Editing a minibinder against glycerol-3-phosphate cytidylyltransferase

Target, a bacterial glycerol-3-phosphate cytidylyltransferase: MYKIGYTQGVFDMFHIGHLKLINRAKKQCETLIVGVNSDNLVKKYKKKTPVIGELERAEIVRNLKSVDECIIVSTLDKVELCNKYQFDVVFIGDDWKGNKRWIQTEKDLEKCGKGVKVVYLPYTPNISSTILRSEKHCIKQV

Starting binder, 86 residues: SDEHQAEIVRLAEELERLARRRGDRYGLLFPLMAQMARDADDPEDLRAVLQLTRRMARPGGKAFESTLKKLDDVHRRMRRDNGDDQ

Here is the predicted structure of the unmutated complex.
């Protein structure tokens, strides 16, 4: 059981897969902080505007019982975030396991504070609906 | 069961209709919550969706609250049928 956990995502067109991931993360930490990517952050990396604005996306997330703190973030740099929010673990879907950026992020986080862990959680794909299927591209910017 | 699922789908459609009539920011957000209710495959997930919906609901929505109570009743019946509650 970690003290402070962190997970980050766009959470555009919020769906049951997002809910399951957050609930799984909360089971492994006492306090869960969730970062919601700002509209500008998504635009910077994907050249797309999310369907749901950042304030509304954050409102959904902050109202989940498993979420102890919700922040709107403008960076993907997990070291910068760990220095500010002092979390002990980052949770991410296991579809990222082996990804080169996340391998480097794991190494960088080992040097942050007392050593921040990365935990890969079972990835739950989008549950079928026409609207929710367009969400998959936004999940890539965690 | 299929009967519980059909009832959830109908009530979720009612929630979506009521949210759209309000014409505010909840008009976009509650269809997402209705879809999550339809996609919930066990009582724990449905409970989490209902809790989220209540926390986001504005006071004074009598028809909206009535529909949520009907979904609460479906949730309780699902738990009883699965042996989770008694």
């Amino acid at each position: 059981m970690y003290k402070i956990g962190y997970t980050q995502g766009v959470f555009d067109m919020f769906h049951i897969g997002h809910l399951k991931l957050i609930n799984r993360a909360k089971k492994q930490c006492e306090t869960l902080i969730v970062g919601v990517n700002s509209d500008n952050l998504v635009k910077k990396y994907k050249k797309k505007t999310p369907v749901i604005g950042e304030l509304e996306r954050a409102e959904i997330v902050r109202n989940l019982k498993s979420v102890d703190e919700c922040i709107i973030v403008s960076t993907l740099d997990k070291v910068e975030l760990c220095n500010k929010y002092q979390f002990d673990v980052v949770f991410i879907g296991d579809d990222w396991k082996g990804n080169k950026r996340w391998i480097q992020t794991e190494k960088d986080l080992e040097k942050c504070g007392k050593g921040v862990k990365v935990v890969y959680l079972p990835y739950t794909p989008n549950i079928s609906s026409t609207i929710l299927r367009s969400e998959k591209h936004c999940i890539k910017q965690v | 069961s299929d009967e519980h699922q059909a009832e959830i789908v109908r009530l979720a459609e009612e929630l979506e209709r009521l949210a759209r009539r309000r014409g505010d920011r909840y008009g976009l957000l509650f269809p997402l919550m209705a879809q999550m209710a339809r996609d919930a495959d066990d009582p724990e997930d449905l409970r989490a969706v209902l809790q989220l919906t209540r926390r986001m609901a504005r006071p004074g929505g009598k028809a909206f609250e009535s529909t949520l109570k009907k979904l609460d009743d479906v949730h309780r019946r699902m738990r009883r049928d699965n042996g989770d509650d008694q």

The target site combines a nonpolar patch (M13, F14, I16, L19, I52, I60, L64, I127) with polar and charged residues (H15, K20, N23, K27, E56, E59, N63, K65, S128). The binder meets it mainly with helices 2 and 3. All structures and outcomes here come from prediction, and real binding may differ. Each design is compared with the reference, the best design so far, which begins as the starting binder.

1. Do L32V and L52E raise binding? Result: They don't; predicted binding falls sharply. In the reference, binder L32 rests against target M13, and binder L52 against target I60, N63 and L64. The variant has no reliable pose. Valine shortens one nonpolar contact and glutamate brings charge to the other, so either could be responsible.

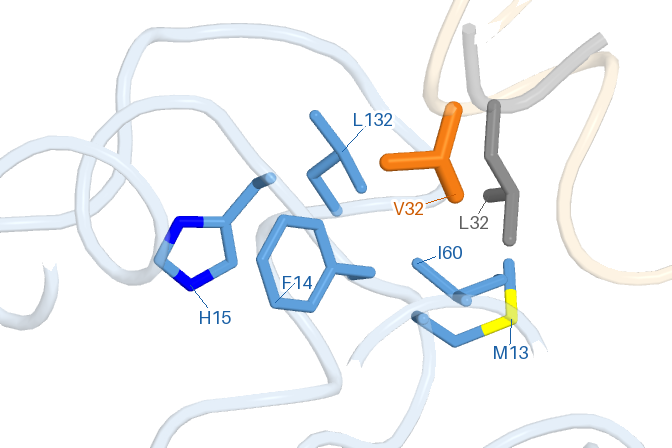
L32V overlaid on the reference pose near target M13, F14 and I60, with the old side chain gray, the new one orange and target residues blue. The close-ups each come from a single predicted structure, whose polar contacts are dashed; the text follows the consensus of the predictions, so the two can differ.

2. Which binds more strongly, the reference or a design with L32I, D39R and R58E? Result: The reference, by a wide predicted margin. Binder L32 touches target M13 and binder D39 lies against target I16 and I127, while binder R58 has no lasting contact. The variant cannot be placed with confidence. Isoleucine's earlier branch or arginine's bulk may spoil the fit.

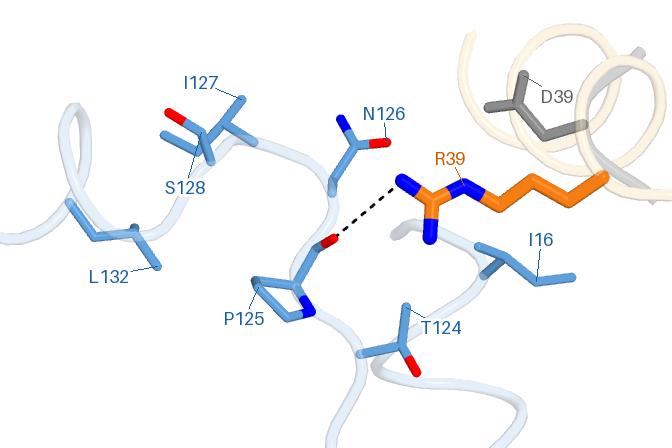
D39R beside target I16, I127 and S128.

3. Are Q35R, V49T and L52A a gain, a loss or a wash? Result: A large predicted loss, with no dependable pose. Binder Q35 only grazes target S128, S129 and L132, and binder V49 grazes target I16 and L19. Alanine at binder position 52 removes most of the side chain covering target I60 and L64, a plausible but untested cause.

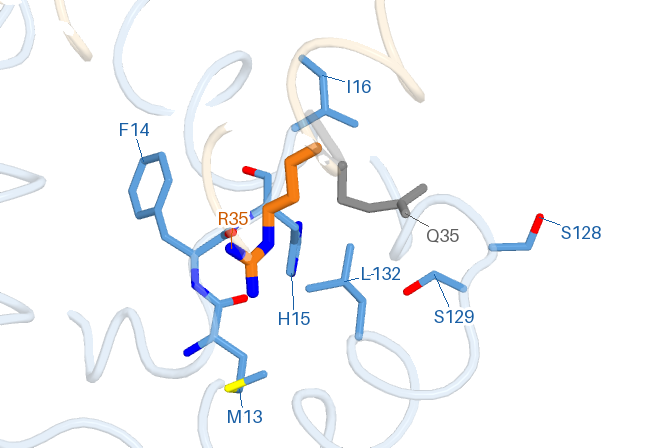
Q35R overlaid on the reference pose near target S128, S129 and L132.

4. Do L28W, D39M and L52N improve binding? Result: No; computed binding is far weaker and the pose uncertain. Tryptophan adds bulk where binder L28 meets target I52, and methionine replaces the binder's acid beside target I16 and I127. Asparagine at binder position 52 offers a polar amide to a largely nonpolar surface, which probably suits it poorly.

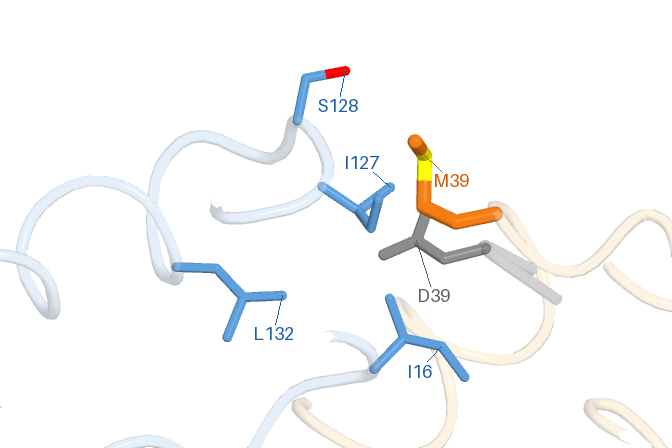
D39M overlaid on the reference pose near target I16 and I127.

5. How does a design with L28V, L52Q and M56V rank against the reference? Result: The reference is expected to bind much more strongly. Binder L28 contacts target I52, while binder L52 and M56 both cover target I60 and N63. Shorter valines and a polar glutamine may thin this packing, and no convincing pose remains.

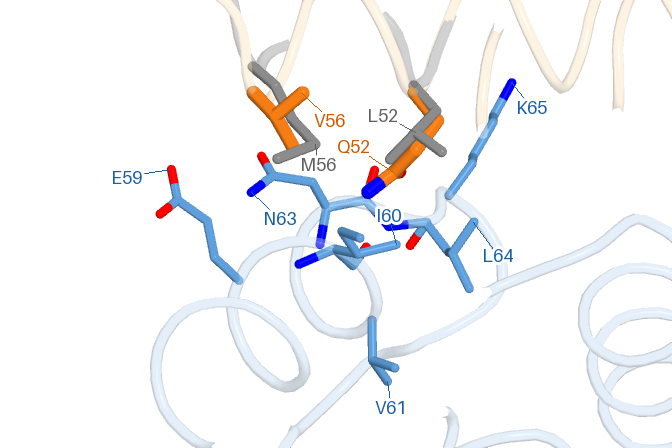
L52Q and M56V overlaid on the reference pose near target E59, I60, N63 and L64.

6. Gain, loss or wash for L28Y, L32H and A48V? Result: A heavy modelled loss. Binder L28, L32 and A48 sit against target I52, M13 and L19, respectively. Rigid, partly polar rings replace both leucines, and valine enlarges the alanine. Crowding could explain why the variant finds no clear placement.

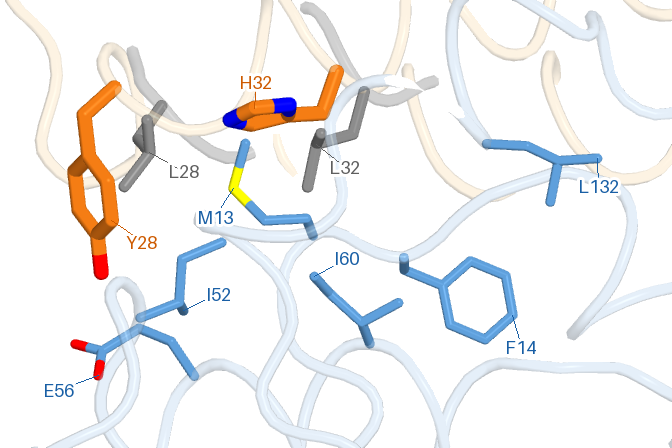
L32H and L28Y near target M13, F14 and I52.

7. Do M36L, D39F and Q51E strengthen binding? Result: They don't; predicted binding drops steeply, without a trustworthy pose. Binder M36 lies along target F14, H15 and I16, where branched leucine may fit less well than flexible methionine. Phenylalanine adds a large ring beside target I16 and I127. Binder Q51 only brushes target K65, and glutamate's effect there cannot be separated out.

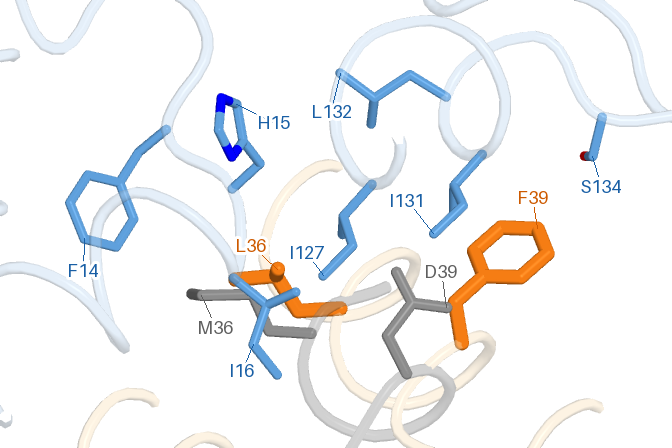
D39F and M36L near target F14, H15, I16 and I127.

8. Which is the stronger binder, the reference or a design with L29I, D45T and Q51K? Result: The reference is predicted to be far stronger, and the variant's position is unresolved. Isoleucine reshapes binder L29's contact with target E56 and I60. Threonine cannot keep binder D45's salt bridge to target K20, and lysine puts a like charge near target K65. Poorer charge matching may contribute.

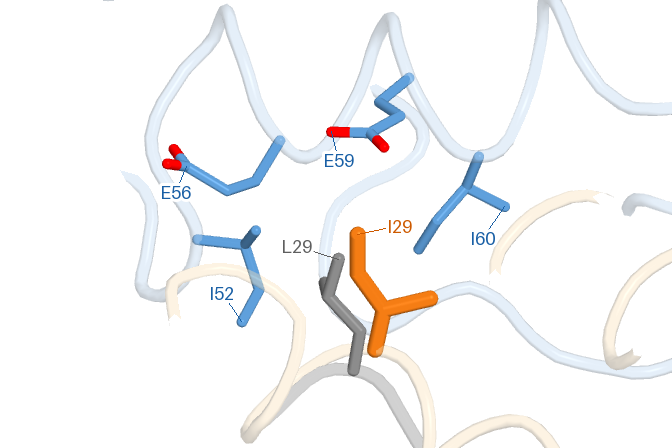
L29I overlaid on the reference pose near target E56 and I60.

9. Do D42E and Q51D amount to a gain, a loss or a wash? Result: A predicted gain. Binder loop position 42 has no lasting target contact before or after, and D51 only skims target K65, as Q51 did. An acid near that lysine could add attraction, but the contacts show no clear cause. Both edits enter the reference.

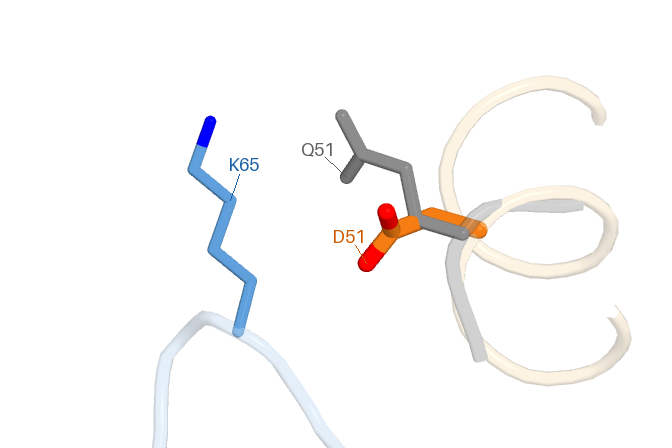
Q51D beside target K65.

10. Do L32A, R38N and E44R raise binding? Result: No; expected binding is much lower, with no reliable pose. Alanine strips away most of binder L32's reach toward target M13. Binder R38 has no regular contact, but binder E44 lightly touches target K27, which arginine might repel.

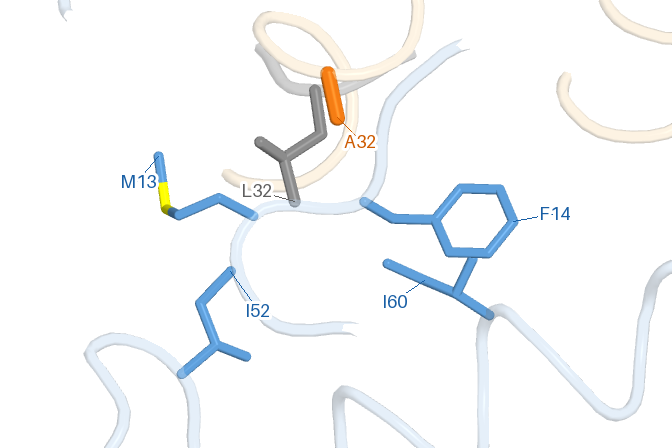
L32A overlaid on the reference pose near target M13 and F14.

11. Where does a design with G61Q, L68I and D81A rank against the reference? Result: The variant appears far stronger in the prediction. Binder position 61 lies in a loop and positions 68 and 81 in helix 4, and none holds a target contact before or after. Elsewhere, binder R25 gains a salt bridge to target E56, and binder Y26 settles against target E59. The edits may adjust the fold that presents helix 2, though the contacts cannot establish how. All three carry forward.

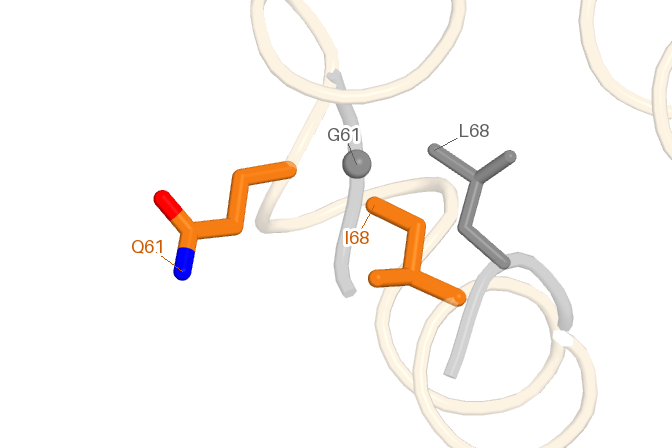
G61Q and L68I, with the old binder overlaid on the new pose and no target residue close enough to draw.

12. Are L32F, M36F and D39S a gain, a loss or a wash? Result: A large computed loss, leaving the pose in doubt. Binder L32 and M36 cover target M13 through I16, a stretch that may lack room for two phenyl rings. Serine also shrinks the binder side chain resting on target I16.

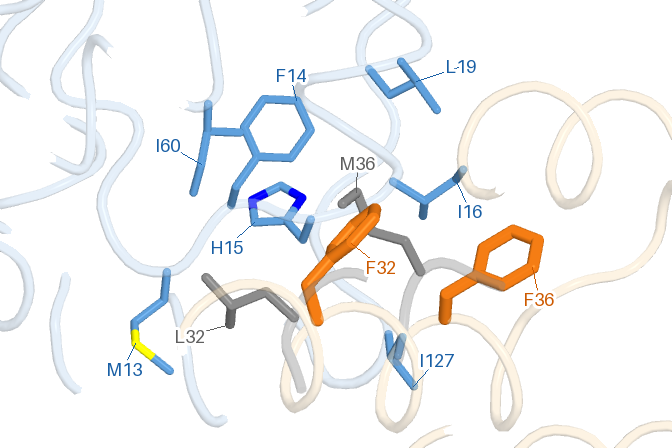
M36F and L32F near target M13, F14, H15 and I16.

13. Do L28R, D45E and R55E improve binding? Result: They don't; modelled binding is far weaker and no firm pose emerges. Arginine brings charge to binder L28's nonpolar contact with target I52. Glutamate keeps binder D45's charge but lengthens its reach toward target K20. Binder R55, which lies against target N63 and K65, is shortened and reversed in charge. Any of these could matter.

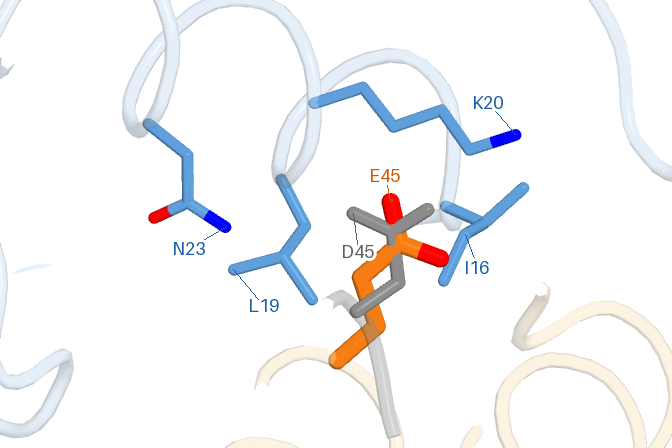
D45E near target K20 and N23.

14. Which binds more strongly, the reference or a design with Y26R, A48S and T53M? Result: The variant is predicted to be stronger. Binder S48 keeps alanine's contact with target L19 and adds a hydrogen bond to target N23, while binder Q35 now presses against target S128. Binder R26 loses tyrosine's contact with target E59, and binder position 53 still has no steady partner. Serine's small hydroxyl is a plausible contributor, but it is not tested alone. All three edits join the reference.

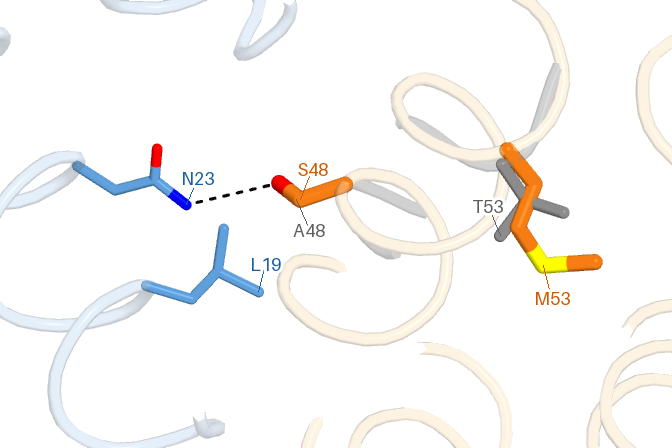
A48S and T53M, shown with target L19 and N23.

15. Gain, loss or wash for R25F, Q35M and D45A? Result: A steep predicted loss, with no credible pose. The new side chains cannot preserve binder R25's salt bridge to target E56, binder Q35's hydrogen bond to target S128 or binder D45's salt bridge to target K20. Added nonpolar character apparently fails to compensate.

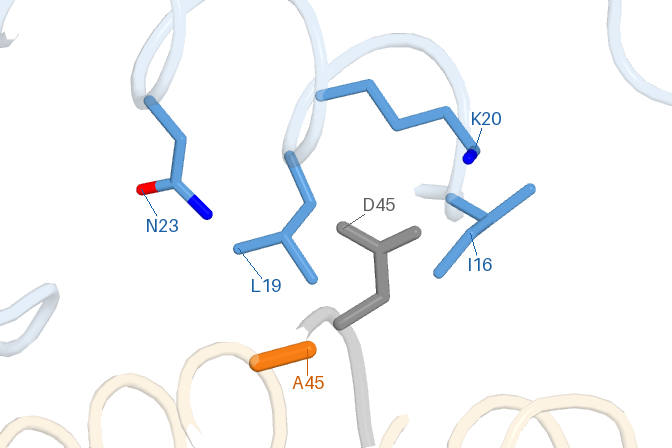
D45A overlaid on the reference pose near target K20.

16. Do V49Y and M56T raise binding? Result: No; predicted binding falls a long way, and the placement is uncertain. Tyrosine may crowd the spot where binder V49 just reaches target L19. Short, polar threonine probably cannot span target E59, I60 and N63 as binder M56 does.

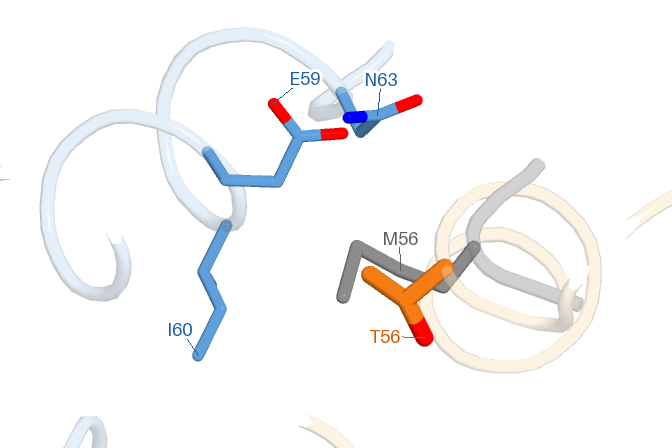
M56T near target E59, I60 and N63.

The best overall is design 14, carrying Y26R, D42E, A48S, Q51D, T53M, G61Q, L68I and D81A. Its modelled interface is confident, and it is predicted to bind far better than the start.

Final binder: SDEHQAEIVRLAEELERLARRRGDRRGLLFPLMAQMARDADEPEDLRSVLDLMRRMARPGQKAFESTIKKLDDVHRRMRRANGDDQ

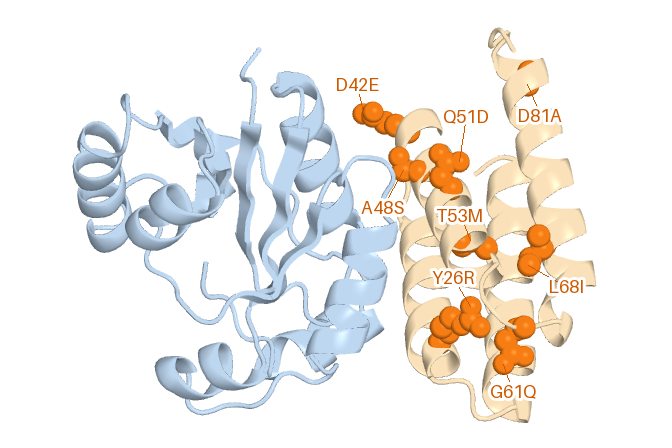
The final complex, with the target pale blue, the binder pale orange and side chains that differ from the start as orange spheres.

What does this target want from a binder? The predictions favor a center of leucines and methionines: binder L29 on target E56 and I60, L32 on target M13, M36 on target F14 to I16, and L52 and M56 around target I60 and N63. Around it, they favor matched charges, with binder R25 facing target E56, D41 and D45 facing target K20, and E44 facing target K27. Binder Q35 and S48 supply hydrogen bonds to target S128 and N23, while binder D39 lies against target I16 and R55 against target N63 and K65.

The predictions argue against shrinking the central side chains, making them polar, swapping in rings or removing salt bridges. Every design that alters binder L32 or L52 fares far worse, although edits always come in groups, so no single one is proven responsible. The predicted gains come from leaving that center intact and editing its edge or positions away from the target.